Q: Which surface of this bacterial plasmid maintenance system killer protein does the minibinder cover?

Target: MRKMKFELLFTDHAKEQMRELMHQKAKKSVFKAVAKVLGLMETDLRHPSLNTHKYSEIEGPNGEDVFESYAQNRTPGAYRIFWHYGPDKGKITIIEICHHP

Starting binder: DEIGKGWSLEDAWSLFREAVRRGSRKPKNKEAYNRLPPELKPLLDELIEELYKFNQVDDGDEDSEEMTRAHAAFVKAYDRFFDRAEELEAA

Structure prediction before any mutation:
Amino acid sequence: MRKMKFELLFTDHAKEQMRELMHQKAKKSVFKAVAKVLGLMETDLRHPSLNTHKYSEIEGPNGEDVFESYAQNRTPGAYRIFWHYGPDKGKITIIEICHHP
Amino acid sequence: DEIGKGWSLEDAWSLFREAVRRGSRKPKNKEAYNRLPPELKPLLDELIEELYKFNQVDDGDEDSEEMTRAHAAFVKAYDRFFDRAEELEAA
Repeated sequence: MRKMKFELLFTDHAKEQMRELMHQKAKKSVFKAVAKVLGLMETDLRHPSLNTHKYSEIEGPNGEDVFESYAQNRTPGAYRIFWHYGPDKGKITIIEICHHP
Repeated sequence: DEIGKGWSLEDAWSLFREAVRRGSRKPKNKEAYNRLPPELKPLLDELIEELYKFNQVDDGDEDSEEMTRAHAAFVKAYDRFFDRAEELEAA
């Protein structure tokens, strides 16, 4: 099985959401789970545990298809990671990291 | 030369993201690290160290004193690094 490696890019919005998550004292293990999933996306984007599917309600800035992947943890209300391929080959852009779509 | 430094907030983010993924105390992307303004390097080194310590704490008790202190130290180091990086890029 060929595992494709991607460089992750983050929008300013996604960076702000990441910062908000890490400042939440009640969600320290959630932050660790999200970080682990982002690492998995870099090394094995098609890993089944990501439960990735197309999210048709939004598009990327150049009309890119947007996908939703999950960061599971022991706490209900798992975080969701929205991303698109590109803009360059071998890259994906994280658009949003949020508890609620 | 201050003009045309060649670094950006994206370099800072890339180095932090690498540390999150690898758990390593030393940057693998040496080119991005070397591009950082000199004053950001010790701040990043501290952030990586505190992230490493935070990752070593057992997740079994979210509210333990150890977890609380490690998280607070990590967050403080993150804010120091990125707040300063944002100031430098805006200048």

A: A mostly helical face, where the target's greasy Phe10, Met18, Met22 and Phe31 lie among charged Lys15, Arg19, Lys28, Lys32 and Glu42. The structures here are computed, not measured, so every effect on binding is a prediction.

Q: The starting binder is the current lead. What does p.Glu10Gln do in helix 1?

A: Predicted binding is reduced. Binder Glu10 forms a salt bridge with target Lys15, whereas neutral glutamine hydrogen-bonds to target Glu7 instead. The charge pair probably matters.

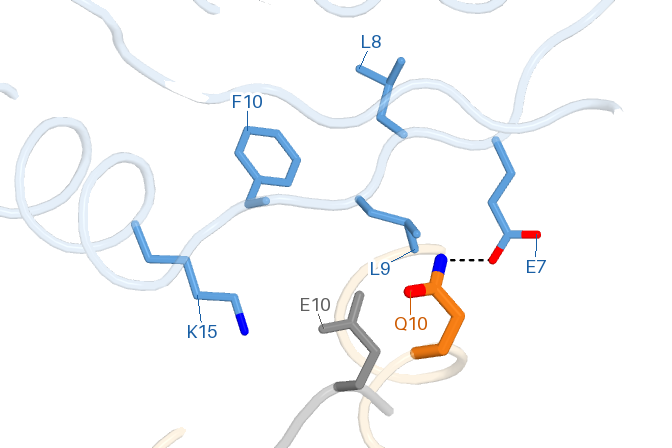
The p.Glu10Gln change near target Glu7 and Lys15, with the old side chain gray, the new one orange and target residues blue. Dashes in these pictures mark polar contacts in a single prediction; the discussion ignores those that don't recur across predictions.

Q: And p.Val20Thr with p.Phe74Asp?

A: This is expected to be a weaker binder, with no reliable placement. In the current lead, Val20 touches target Ala35, and Phe74 in helix 4 rests on target Met22 and Phe31. Both changes bring polarity to greasy contacts, so either could be responsible.

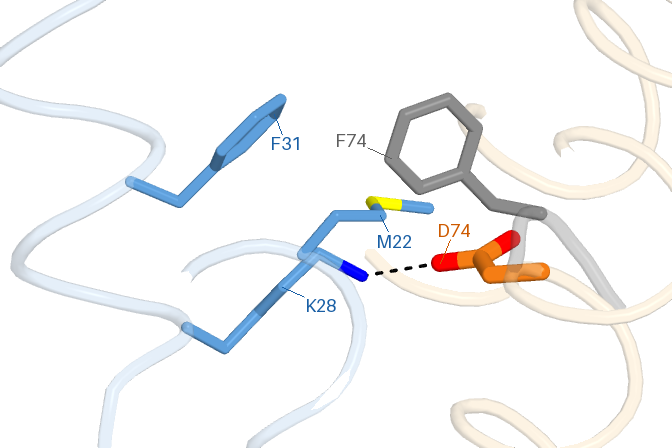
The p.Phe74Asp change with target Met22, Lys28 and Phe31.

Q: What about p.His71Arg in helix 4?

A: Predicted binding is sharply reduced, and the docking becomes uncertain. Binder His71 hydrogen-bonds to the target's Met22 backbone and lies against its Lys25 and Lys28. A long, positive arginine may fit poorly between those lysines.

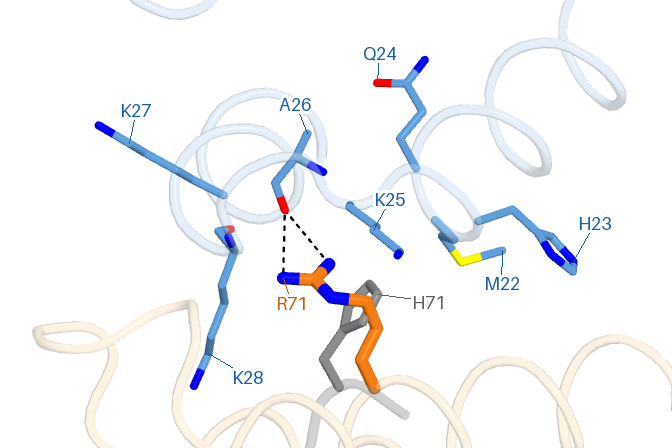
The p.His71Arg change with target residues Met22 through Lys28.

Q: How do the loop changes p.Asp59Pro and p.Glu62Phe fare?

A: A much weaker binder is expected, without a dependable pose. Binder Asp59 pairs with target Lys32, and Glu62 hydrogen-bonds to target Lys28 and Ser29. Removing two acids beside lysines may hurt, as may proline's rigidity.

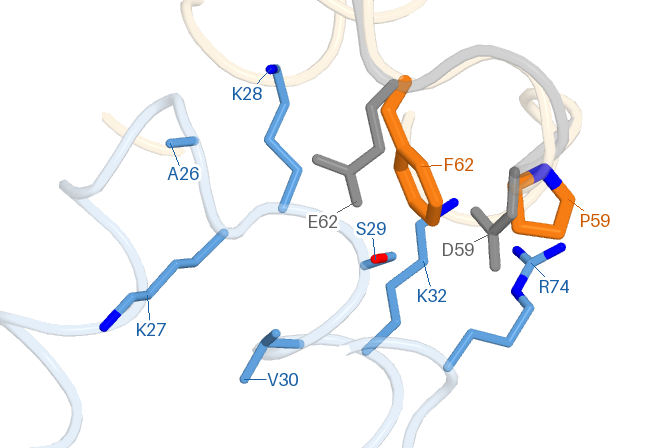
The p.Asp59Pro and p.Glu62Phe variant laid onto the earlier design's pose, near target Lys28, Ser29 and Lys32.

Q: What follows from p.Phe54Leu with p.Asp63Lys?

A: Predicted binding is reduced, and no clear pose emerges. Phe54, in binder helix 3, contacts target Lys28, Phe31 and Lys32, while loop residue Asp63 grazes Lys28. Either a smaller side chain or an added positive charge could explain it.

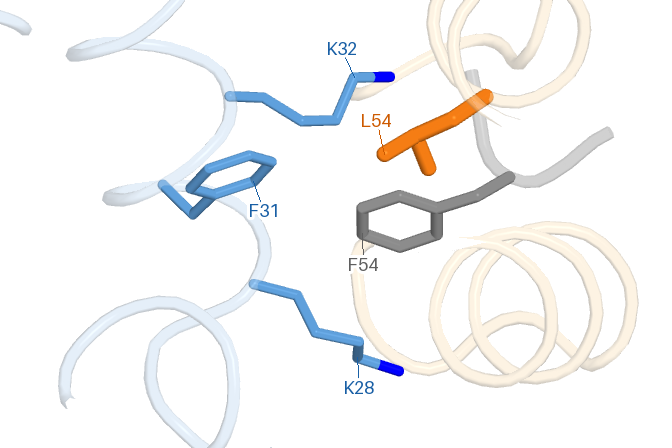
The p.Phe54Leu change with target Lys28, Phe31 and Lys32.

Q: How about p.Arg17Met with p.Val20Glu, both in helix 1?

A: This is expected to be a much stronger binder, and it becomes the current lead. Arg17 touches target Phe10, whereas Met17 meets target Met18; Glu20 keeps the contact with target Ala35 and adds Phe31. The pose shifts, bringing binder Phe16 onto target Met22 and binder Leu51 onto Phe31. Better hydrophobic packing is plausible, but neither change can take sole credit.

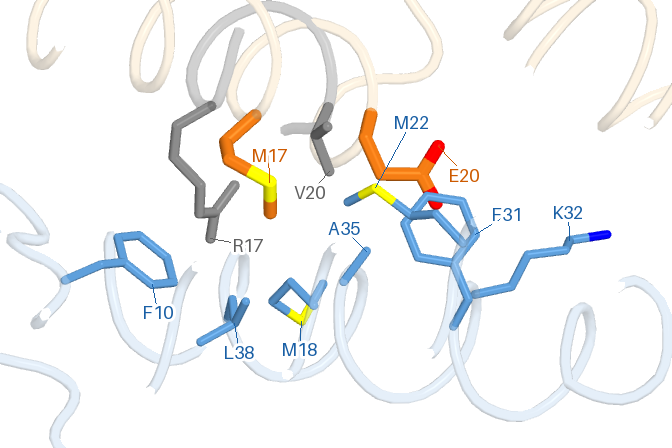
The p.Arg17Met and p.Val20Glu changes with target Phe10, Met18, Phe31 and Ala35.

Q: On that design, what does p.His71Leu do?

A: Predicted binding is greatly reduced. Binder His71 now hydrogen-bonds to the backbone of target Met22 and Lys25 and nestles against His23 through Lys25. Leucine cannot make those bonds and touches only target Lys28, suggesting that this site needs a well-fitted polar side chain.

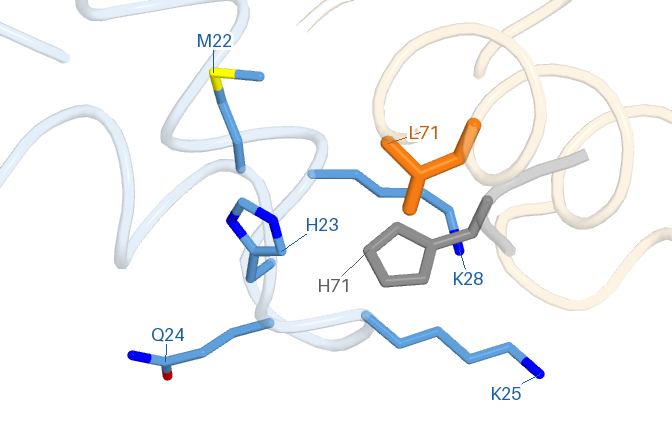
The p.His71Leu change with target Met22, His23, Lys25 and Lys28.

Q: And p.Phe54Gln with p.Thr68Ile?

A: The expected result is a far weaker binder with no trustworthy placement. In the current lead, Phe54 lies against target Lys28, and Thr68 in helix 4 hydrogen-bonds to target Lys25. Losing either the ring or the hydroxyl could be costly.

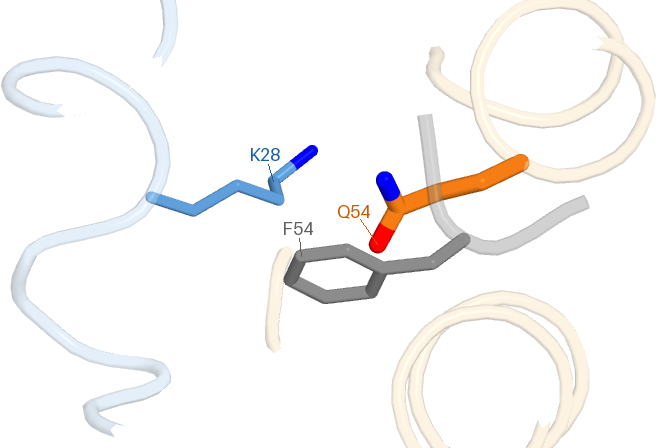
The p.Phe54Gln change with target Lys28.

Q: What happens with p.His71Pro and p.Asp79His in helix 4?

A: Predicted binding is heavily reduced, leaving the pose unresolved. Proline lacks the hydrogen-bonding ring of binder His71 and may distort the helix. The other change removes the acid that hydrogen-bonds to target His23, so blame cannot be assigned.

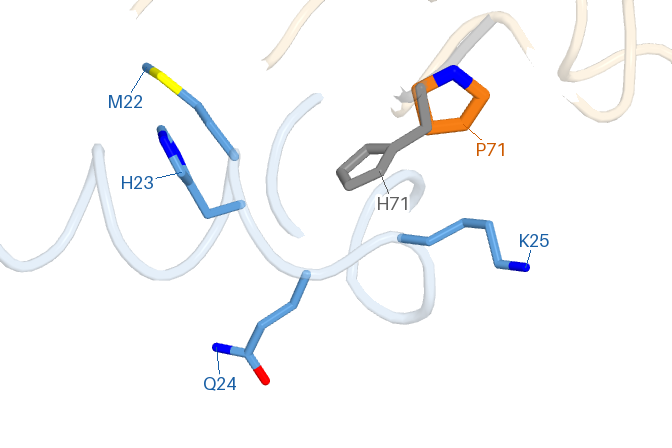
The p.His71Pro variant laid onto the earlier design's pose, near target Met22 through Lys25.

Q: What about p.Asp79Phe alone?

A: It is expected to be a much weaker binder. Phenylalanine touches target His23 but loses the aspartate's hydrogen bond to it, and binder His71 loses its bond to the target's Lys25 backbone. Bulk seems a poor substitute for this polar contact.

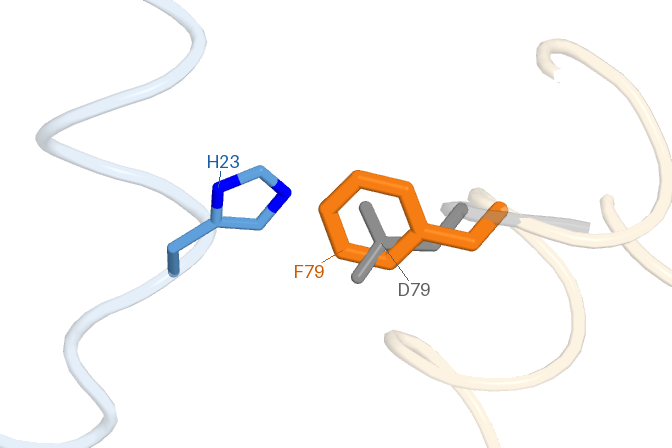
The p.Asp79Phe change with target His23.

Q: How do p.Met67Leu and p.Val75Ala fare in the same helix?

A: Predicted binding is reduced. Binder Met67 spans target Lys25 and Lys28, but leucine reaches only Lys25. Alanine scarcely meets target His23, which Val75 presses against. Binder Asp59 also loses both its salt bridges, so several losses may add up.

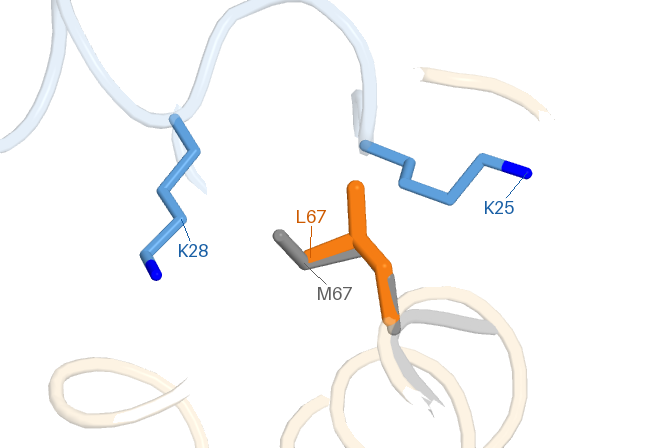
The p.Met67Leu change with target Lys25 and Lys28.

Q: And p.Tyr78Leu, also in helix 4?

A: Predicted binding is improved, making this the current lead. Tyrosine contacts target Arg19, Met22 and His23, while leucine keeps only Met22. However, binder Trp13 now reaches Arg19 and Met22, so the smaller side chain may let helix 1 settle against them.

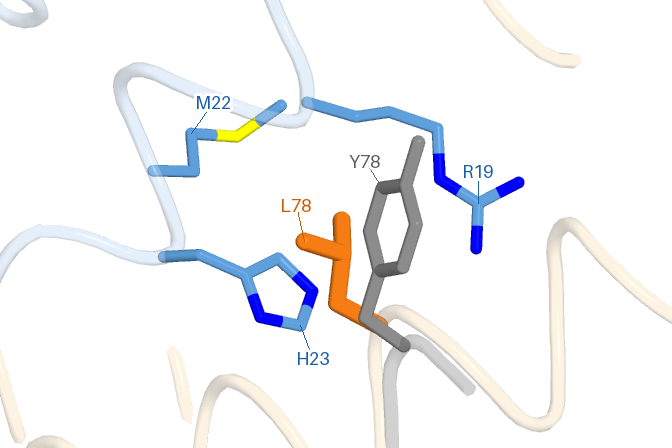
The p.Tyr78Leu change with target Arg19, Met22 and His23.

Q: What comes of p.Glu62Gln with p.Phe82His?

A: A far weaker binder is expected. Gln62 keeps a backbone hydrogen bond to target Lys25 but loses the contact with target Ala26. In helix 4, His82 touches target Arg19 as phenylalanine does, yet binder Glu86 loses its salt bridge there. Which change matters more is unclear.

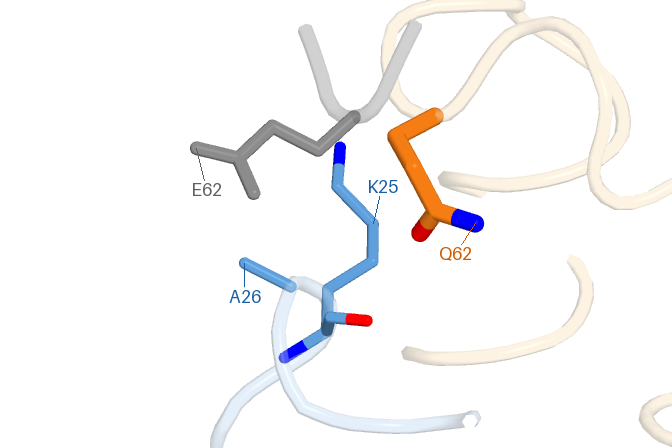
The p.Glu62Gln change with target Lys25 and Ala26.

Q: And p.Phe54Glu with p.Glu86Lys?

A: Predicted binding is markedly reduced. Glu54 retains the contacts with target Lys28, but binder Val57 and Asp59 lose theirs. In helix 4, Lys86 trades the salt bridge with target Arg19 for one with target Glu16, which apparently does not make up for the losses.

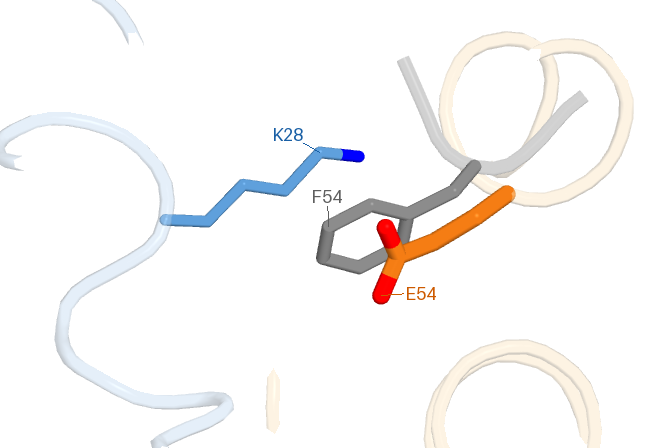
The p.Phe54Glu change with target Lys28.

Q: What about p.Glu10Leu with p.Glu86Arg?

A: This is expected to be a much weaker binder. Binder Leu10 touches target Phe10 but gives up the salt bridge to target Lys15. Binder Arg86 puts a positive charge beside target Arg19, probably turning attraction into repulsion.

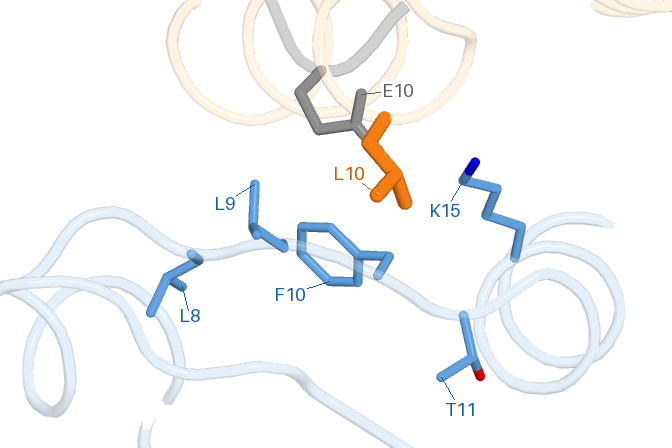
The p.Glu10Leu change with target Leu9, Phe10 and Lys15.

Q: How do p.Phe54Trp and p.His71Phe fare?

A: Predicted binding is reduced. Binder Trp54 keeps target Lys28 and adds Phe31. Binder Phe71 still lies against target His23 and Lys25, but cannot make histidine's hydrogen bonds to the target backbone. That loss may outweigh the extra packing, though the changes are not separated.

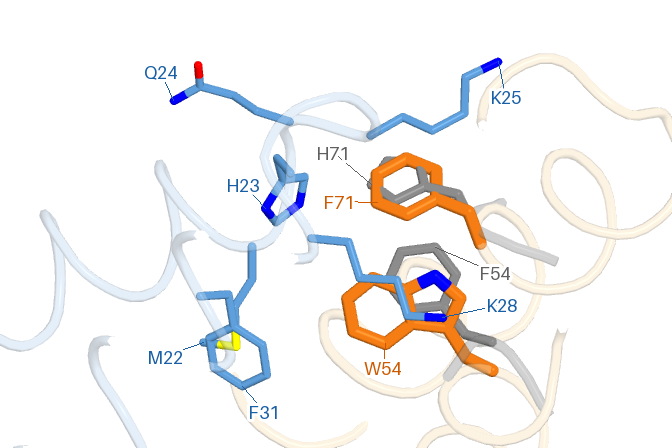
The p.Phe54Trp and p.His71Phe changes with target Met22, His23, Lys25, Lys28 and Phe31.

Q: And p.Phe54His with p.Asp79Glu?

A: A much weaker binder is expected. Binder His54 preserves the contacts with target Lys28. Glu79 still hydrogen-bonds to target His23 but loses the salt bridge that Asp79 now makes with target Arg19. The acid's length may matter, as may the more polar ring at 54.

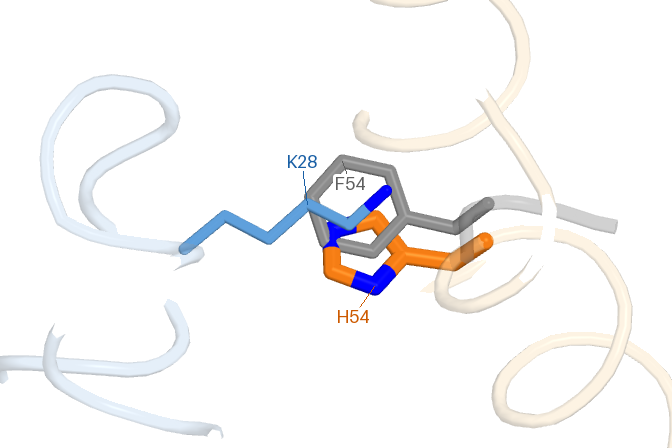
The p.Phe54His change with target Lys28.

Q: What do p.Glu20Val and p.Glu62Leu do?

A: Predicted binding is improved, and this becomes the current lead. Restored Val20 keeps target Phe31 and Ala35 but drops Lys32. Leu62 retains glutamate's backbone bond to target Lys25 and its contact with Ala26. Elsewhere, binder Arg22 gains a salt bridge with target Glu42. Nonpolar side chains may suit both sites, though the contacts do not settle the cause.

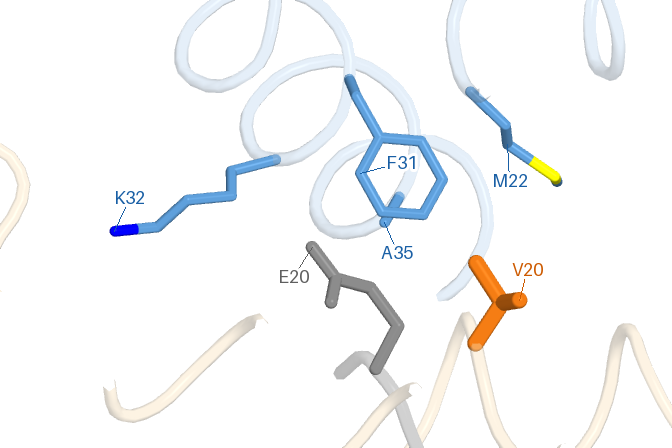
The p.Glu20Val change with target Phe31, Lys32 and Ala35.

Q: Which design is best overall?

A: That one, which carries p.Arg17Met, p.Glu62Leu and p.Tyr78Leu. It is expected to be a much stronger binder than the start, and its interface is modelled with confidence.

Final binder: DEIGKGWSLEDAWSLFMEAVRRGSRKPKNKEAYNRLPPELKPLLDELIEELYKFNQVDDGDLDSEEMTRAHAAFVKALDRFFDRAEELEAA

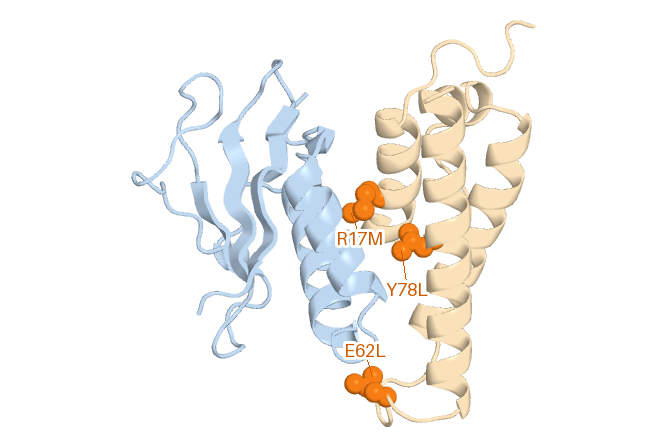
The whole final complex, with the target pale blue, the binder pale orange and the side chains that differ from the start as orange spheres.

Q: What does this target want from a binder?

A: The predictions favor a hydrophobic center. Binder Trp13, Phe16, Met17, Val20, Phe54, Phe74 and Leu78 cover target Phe10, Met18, Met22, Phe31 and Ala35, with leucine preferred to tyrosine at 78. Every replacement of Phe54 lowers predicted binding, though always alongside another change.

Around that center, they favor complementary polar groups. Binder His71 bonds to the target backbone, and short, acidic Asp79 meets target Arg19 and His23. Binder Glu10 and Asp59 face target lysines, while binder Arg21 and Arg22 pair with target Glu42.

The predictions argue against replacing His71, neutralizing Glu10, putting bulk at 79 or, less certainly, placing positive charge near target Arg19. Extra contact alone is no guide, since a smaller side chain can fare better.